# Reshaping a nanobody against a thiosulfate sulfurtransferase

A phenylalanine juts from one helix of the target, a thiosulfate sulfurtransferase from Clostridia, and two loops of the starting nanobody meet over its ring. Every structure and outcome below is a model's prediction, untested by experiment.

Target sequence: MVADVNDVRAAIGKEDAAIVDSRMPERFKGLVEPIDFKKGHIPSAVNFSWKENLKENGELKDIEEIKERFSPLKGKKDIIIYCGSGIDATFNFFTLDELGIKARVYIGSFSDWITYEDNEVIVEVC

Starting binder: QVQLQESGGGLVQPGGSLRLSCAASGRFFSLYVTGWFRQAPGKGREFVASISAIIGTIDYTDSVKGRFTISRDNAKNTMYLQMNNLKPEDTATYYCARRLPDLESNAEEDYNHWGQGTQVTVSS

A model of the two together, with the target as the first chain:
């Protein structure tokens, strides 16, 4: 259930794979970076912030609403989840597991990705 | 609505053992930090132990370390507290509770769902 940097590299650009960035949209886009020395996200990554599974009152959304949010990931043969720190990738992993969707976690996440000279990062210009 | 239901309380002699269970209803049990609190007569409710599957951490209050073991079975939506070498000062109503893992505190205020409690009495 664990992926390394090479697994992530192999998943970039693959149609039947997904790289899931669990961080807040502002970090994904490269607008705010309070922790890491580079801004942005891993190439091909899609943003599924783990906190968007929560209602405004802090409780979890209903399971059917959560299933709908993650429906684009159904049918992917390789799903790799990462974050910037802490528990956010693990939260998404357990949520997907409850939905019957298999995934792996890139433990080193964005902080590890940016330590490699050849690894590209994407910043969204708006 | 989630319901938490404790069981396994009772009367036991000092040095004895009890195992408490907390059954939870609802989905996504594995996402929550679940814990045990206790309240002795005339005292406030105090933290005993907590367990998080996501973070993989287990915390105990100092007075129970080495004697109590918290565990959980996510498939059964159940948390347990194995209490060994029980002492009269462990006498209390024991409550199970849960919170989301984005909080780093075991403060009573951070737990937003509570059971009704089960009585544990340690007496000769």
């Amino acid at each position: 259930m664990v992926a390394d940097v090479n697994d992530v590299r192999a998943a970039i650009g693959k149609e039947d794979a997904a790289i899931v960035d669990s961080r807040m949209p502002e970090r994904f886009k490269g607008l705010v970076e309070p922790i890491d020395f580079k801004k942005g996200h891993i190439p091909s990554a899609v943003n599924f912030s783990w906190k968007e599974n929560l209602k405004e009152n802090g409780e979890l959304k209903d399971i059917e609403e959560i299933k709908e949010r993650f429906s684009p990931l159904k049918g992917k043969k390789d799903i790799i989840i990462y974050c910037g720190s802490g528990i956010d990738a693990t939260f998404n992993f357990f949520t997907l597991d409850e939905l019957g969707i298999k995934a792996r976690v890139y433990i080193g996440s964005f902080s590890d990705w940016i330590t490699y000279e050849d690894n590209e990062v994407i910043v969204e210009v708006c | 609505q989630v319901q938490l239901q404790e069981s396994g309380g009772g009367l036991v002699q000092p040095g004895g053992s009890l195992r408490l269970s907390c059954a939870a209803s609802g989905r996504f049990f594995s996402l929550y930090v679940t814990g045990w609190f206790r309240q002795a007569p005339g005292k406030g409710r105090e933290f005993v132990a907590s367990i998080s599957a996501i973070i993989g951490t287990i915390d105990y209050t100092d007075s129970v370390k080495g004697r109590f073991t918290i565990s959980r079975d996510n498939a059964k939506n159940t948390m347990y507290l194995q209490m060994n070498n029980l002492k009269p000062e462990d006498t209390a109503t024991y409550y199970c509770a849960r919170r989301l893992p984005d909080l780093e505190s075991n403060a009573e205020e951070d737990y937003n769902h509570w059971g009704q409690g089960t009585q544990v009495t340690v007496s000769s």

That phenylalanine is the target's F94. Numbering runs sequentially along each chain, without an antibody scheme. Each variant changes the best design so far and is compared with it.

## Y to R at position 32, L to M at position 100

Q: The binder's Y32 (CDR1) touches target L60, and its L100 (CDR3) touches target L54. Should this variant be considered a downgrade?

A: Yes, a predicted downgrade, so the starting design stays. No reliable binding pose emerges. Charged arginine may suit L60 less than a ring does, but methionine could also be responsible.

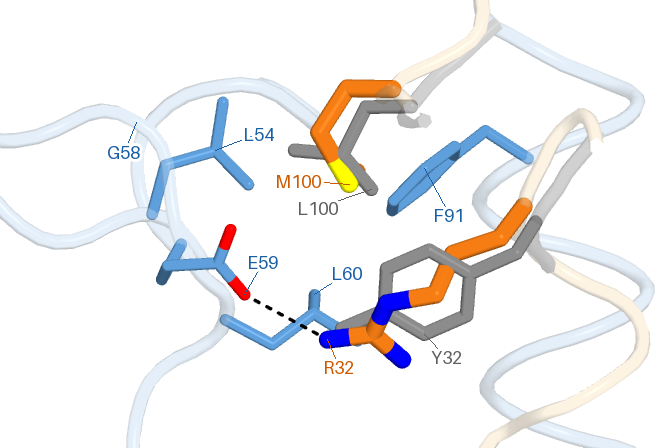
Y to R at 32 and L to M at 100 near target L54 and L60, with old side chains gray, new ones orange and target residues blue. These views use one predicted model apiece and draw its polar contacts as dashes; the discussion ignores those that don't recur across predictions.

## F to Y at position 28, I to V at position 54

Q: The binder's F28 (CDR1) nestles among target L60, I63, I66, T95 and E98, while I54 (CDR2) covers target I87, T90, F91 and F94. With these changes, would binding remain the same?

A: No, it is predicted to decrease, and both are dropped. The pose is uncertain. Tyrosine may push a hydroxyl into oily surroundings, or the shorter valine may leave a gap.

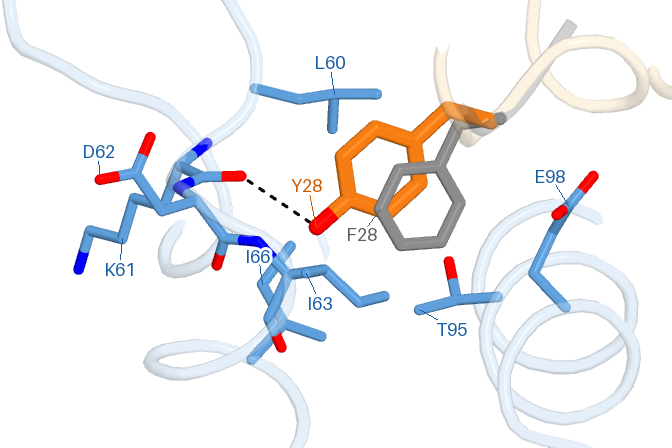
F to Y at 28, with target L60, I63, I66, T95 and E98.

## L to F at position 31, P to I at position 101

Q: The binder's L31 (CDR1) meets target L60, F91 and F94, and P101 (CDR3) meets target I87 and F91. Can I order this variant without worrying about losing binding?

A: No, predicted binding drops, and neither change is kept. The model cannot place the binder with confidence. Phenylalanine might crowd the site, or losing proline might loosen the loop.

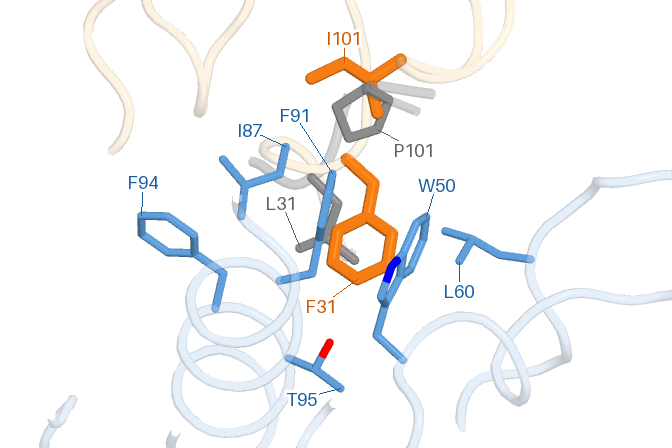
L to F at 31 and P to I at 101, with target L60, I87, F91 and F94.

## I to R at position 55

Q: The binder's I55 (CDR2) rests against target I87. Can this change be regarded as beneficial for engagement of the target?

A: Yes, it is predicted to be beneficial, and R55 is carried forward. Arginine still touches I87 and forms no steady salt bridge, so contacts don't explain the gain. Perhaps its hydrocarbon stem serves I87 while its charged tip stays in water.

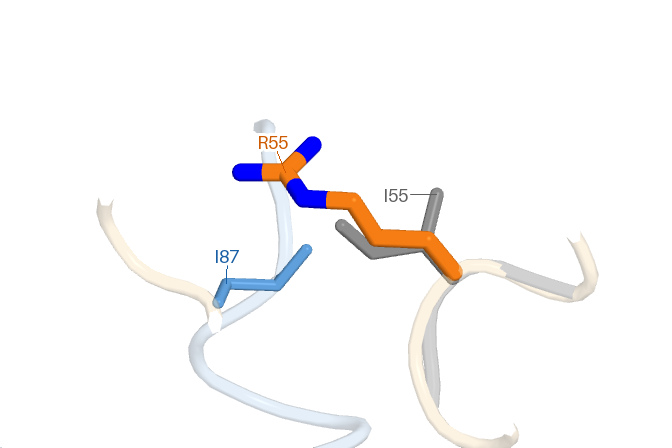
I to R at 55, beside target I87.

## R to I at position 55, T to S at position 57, D to L at position 102

Q: The binder's R55 touches target I87, T57 (CDR2) has no lasting contact, and D102 (CDR3) touches target W50. How does this variant fare?

A: It fares worse in the prediction and is set aside. I55 and L102 keep the same partners, and S57 has none. Binder Y32 gains hydrogen bonds to target E59 and the L60 backbone, and binder R98 gains a salt bridge to E59, so extra bonds don't guarantee improvement. Undoing R55 plausibly contributes to the loss.

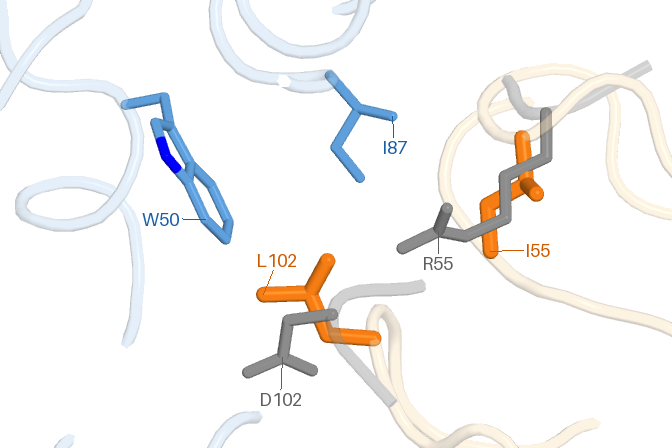
D to L at 102 and R to I at 55, with target W50 and I87.

## I to T at position 54

Q: The binder's I54 lies across target I87, T90, F91 and F94. Is this variant a downgrade?

A: Yes, a computed downgrade, so I54 stays. No dependable pose is found. Threonine branches like isoleucine but is smaller and polar, which suggests this patch needs fuller nonpolar cover.

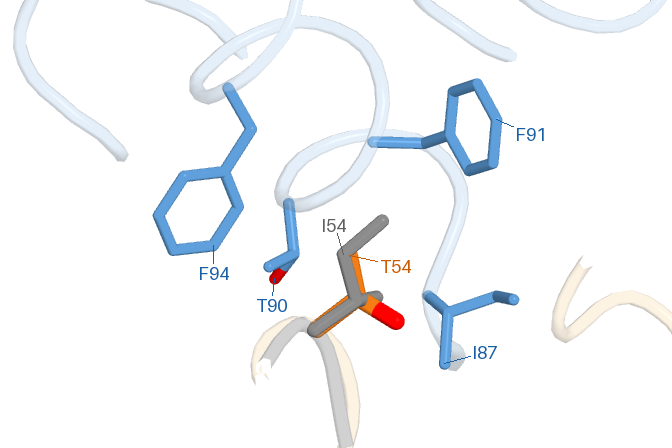
I to T at 54, with target I87, T90, F91 and F94.

## Y to K at position 32, L to K at position 100

Q: The binder's Y32 touches target L60, and L100 now touches target L54 and L60. If these were the only differences, would binding remain the same?

A: No, it is predicted to fall steeply, and both are discarded. The binder's placement is unresolved. Lysines against leucines would probably lose water without finding a countercharge, though neither change is tested alone.

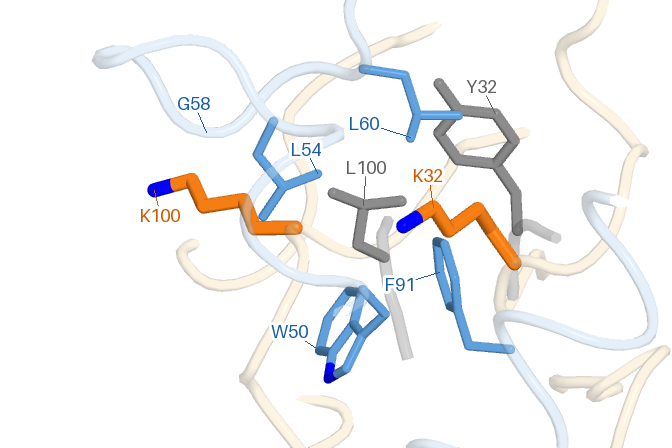
L to K at 100 and Y to K at 32, laid onto the earlier design's pose near target L54 and L60.

## L to T at position 31, Y to Q at position 32, D to F at position 102

Q: The binder's L31 contacts target L60, F91 and F94, Y32 shares L60, and D102 contacts target W50. Can I order this variant without risking binding?

A: No, binding is expected to drop sharply, and none is retained. No trustworthy pose appears. Two polar replacements may strip the cover from L60 and its neighbors, while the part played by F102 is unknown.

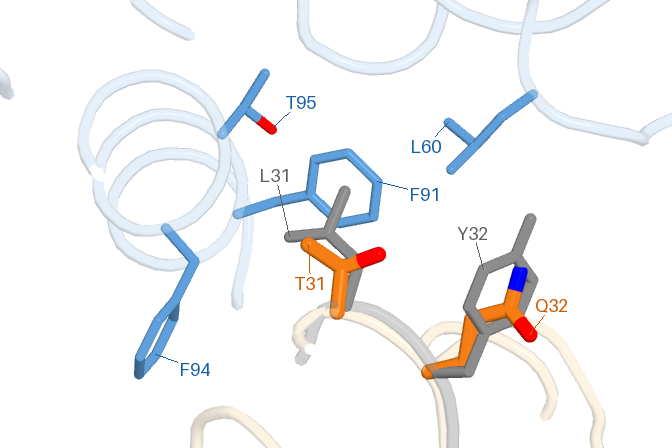
L to T at 31 and Y to Q at 32, laid onto the earlier design's pose near target L60, F91 and F94.

## S to R at position 30, A to L at position 53

Q: The binder's S30 (CDR1) touches target F94 and hydrogen-bonds to target E98, while A53 (CDR2) only grazes F94. Can these changes be regarded as beneficial?

A: Yes, the model finds them beneficial, and both are kept. R30 stays against F94 and forms salt bridges with target D97 and E98, while L53 settles onto F94. Charge pairing and fuller packing may both contribute.

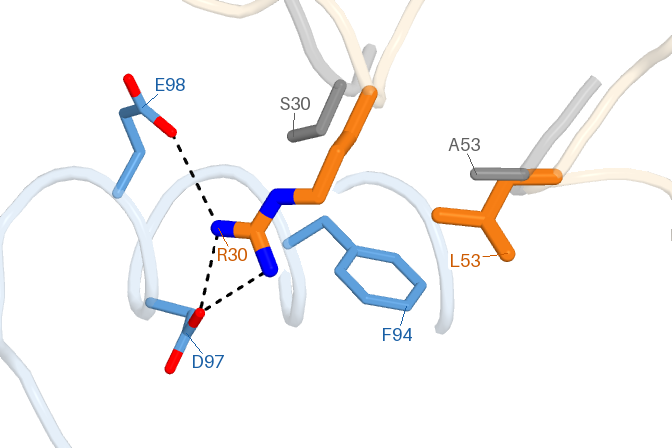
S to R at 30 and A to L at 53, with target F94, D97 and E98.

## F to T at position 28, R to Y at position 30

Q: The binder's F28 sits among target L60, I63, I66, T95 and E98, and R30 spans target F94, D97 and E98. How does this variant fare?

A: It fares far worse in the model and is abandoned. Its pose is unreliable. Threonine probably cannot fill the ring's space, and tyrosine has no positive charge for the acids.

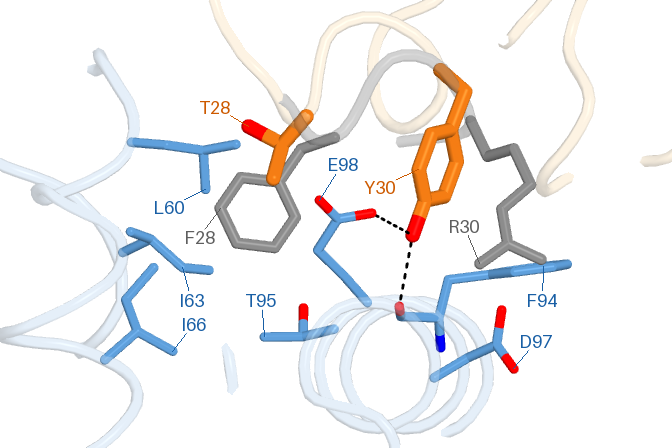
F to T at 28 and R to Y at 30, with target L60, I63, F94, D97 and E98.

## R to L at position 30, L to A at position 53

Q: The binder's R30 and L53 both touch target F94, and R30 pairs with target D97 and E98. Should we consider this variant a downgrade?

A: Yes, a predicted downgrade, so R30 and L53 remain. L30 reaches F94 but has no salt bridges, and A53 loses steady contact. Either loss could account for the result.

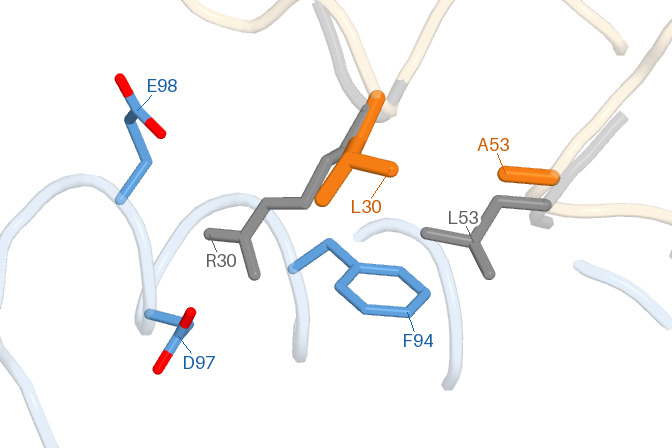
R to L at 30 and L to A at 53, with target F94, D97 and E98.

## R to Y at position 27, Y to H at position 32, T to M at position 34

Q: In the binder's CDR1, R27 touches target I63 and E98, bonding to both the charge and backbone of E98. Y32 touches target L60, and T34 has no stable partner. Would binding remain the same?

A: No, it is predicted to increase, and all three are adopted. Y27 keeps only I63, H32 just brushes L60, and M34 makes no lasting contact. These thinner contacts don't explain the gain, although a change in loop shape might.

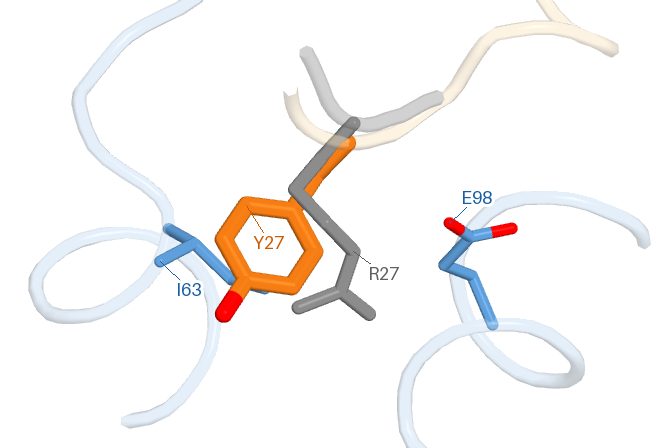
R to Y at 27, with target I63 and E98.

## Y to L at position 27, R to P at position 55

Q: The binder's Y27 leans on target I63, and R55 on target I87. Can I order this variant without worrying about binding?

A: No, predicted binding drops greatly, and both changes are rejected. L27 still meets I63, but P55 loses hold of I87. Proline may distort CDR2, though losing the ring at 27 could matter too.

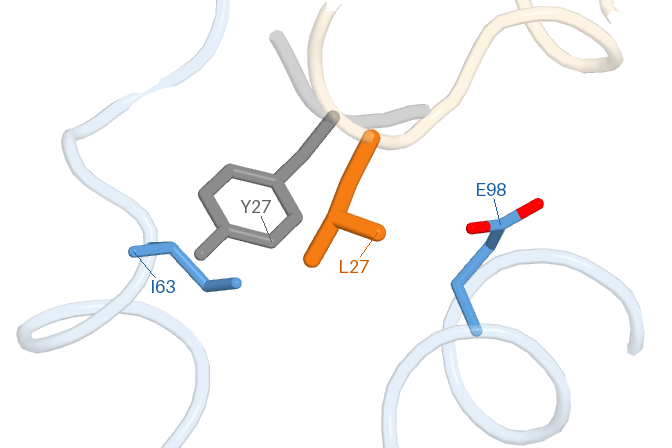
Y to L at 27, with target I63 and E98.

## R to H at position 30, R to I at position 55

Q: The binder's R30 touches target F94 and pairs with target D97 and E98, while R55 touches target I87. Can these changes be regarded as beneficial?

A: No, they are predicted to be strongly detrimental, so both arginines stay. H30 keeps only F94, I55 has no steady contact, and binder L53 slips off F94. Histidine, shorter and mostly neutral, probably cannot replace the salt bridges, and I55 already scored below R55 on its own.

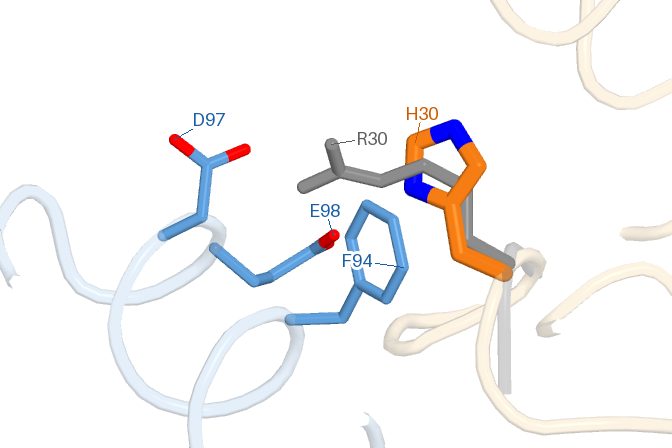
R to H at 30, with target F94, D97 and E98.

## R to G at position 99, N to H at position 112

Q: In the binder's CDR3, R99 has no lasting contact and N112 now only skims target E59. How does this variant fare?

A: It fares better in the prediction, and both are kept. H112 lies against E59 and hydrogen-bonds to it, while G99 has no steady partner. Binder H32 gains target L60, I54 regains F91, L100 trades L60 for G58, and P101 leaves F91. The new bond may help, as may glycine letting the loop resettle.

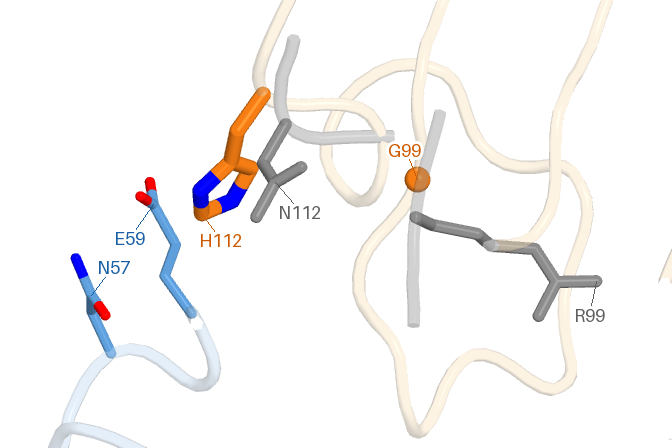
N to H at 112 and R to G at 99, with target N57 and E59.

## L to Q at position 53, I to W at position 54

Q: The binder's L53 touches target F94, and I54 covers target I87, T90, F91 and F94. Is this variant a downgrade?

A: Yes, a modelled downgrade, and neither is kept. Q53 still meets F94, and W54 trades T90 for target W50. Binder L31 gains target T95 and P101 regains F91. Despite the wider contact, tryptophan may fit awkwardly, or polar glutamine may suit F94 poorly.

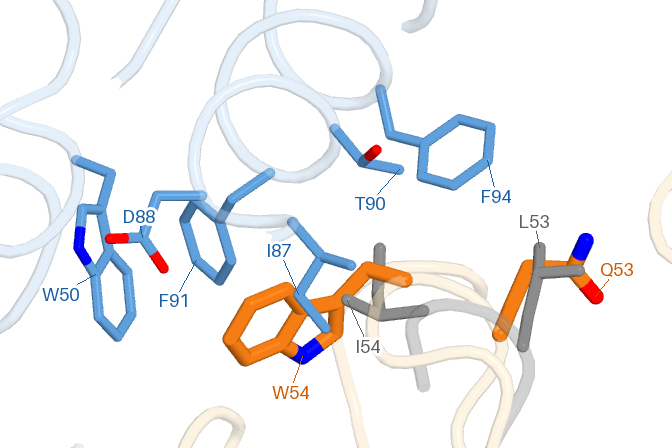
I to W at 54 and L to Q at 53, with target W50, I87, T90, F91 and F94.

## What this target wants

The best design overall carries Y27, R30, H32, M34, L53, R55, G99 and H112. It is predicted to bind far better than the start, with a confidently modelled interface.

Final binder: QVQLQESGGGLVQPGGSLRLSCAASGYFFRLHVMGWFRQAPGKGREFVASISLIRGTIDYTDSVKGRFTISRDNAKNTMYLQMNNLKPEDTATYYCARGLPDLESNAEEDYHHWGQGTQVTVSS

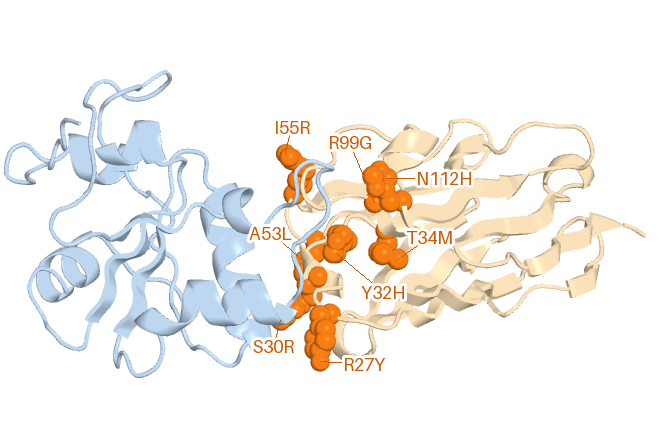
The final complex, with the target pale blue, the binder pale orange and side chains that differ from the start as orange spheres.

The predictions favor snug nonpolar cover at the center. Binder F28 fills the space around target L60, I63 and I66, while binder L31, L53 and I54 gather around target F94, with I54 extending to I87 and F91. Rings at binder positions 27 and 32 meet target I63 and L60.

Around that center, they favor long positive side chains at binder position 30, facing target D97 and E98, and at 55, beside target I87. In CDR3, H112 offers target E59 a hydrogen bond, L100 lies along target G58 and E59, P101 meets target W50, L54 and L60, and D102 pairs with target K51.

The predictions discourage small polar residues in the center, lysines against the target's leucines, and added bulk merely to widen contact. Only R55's benefit and T54's cost are shown in isolation, so the other preferences are inferences from contacts and combined changes.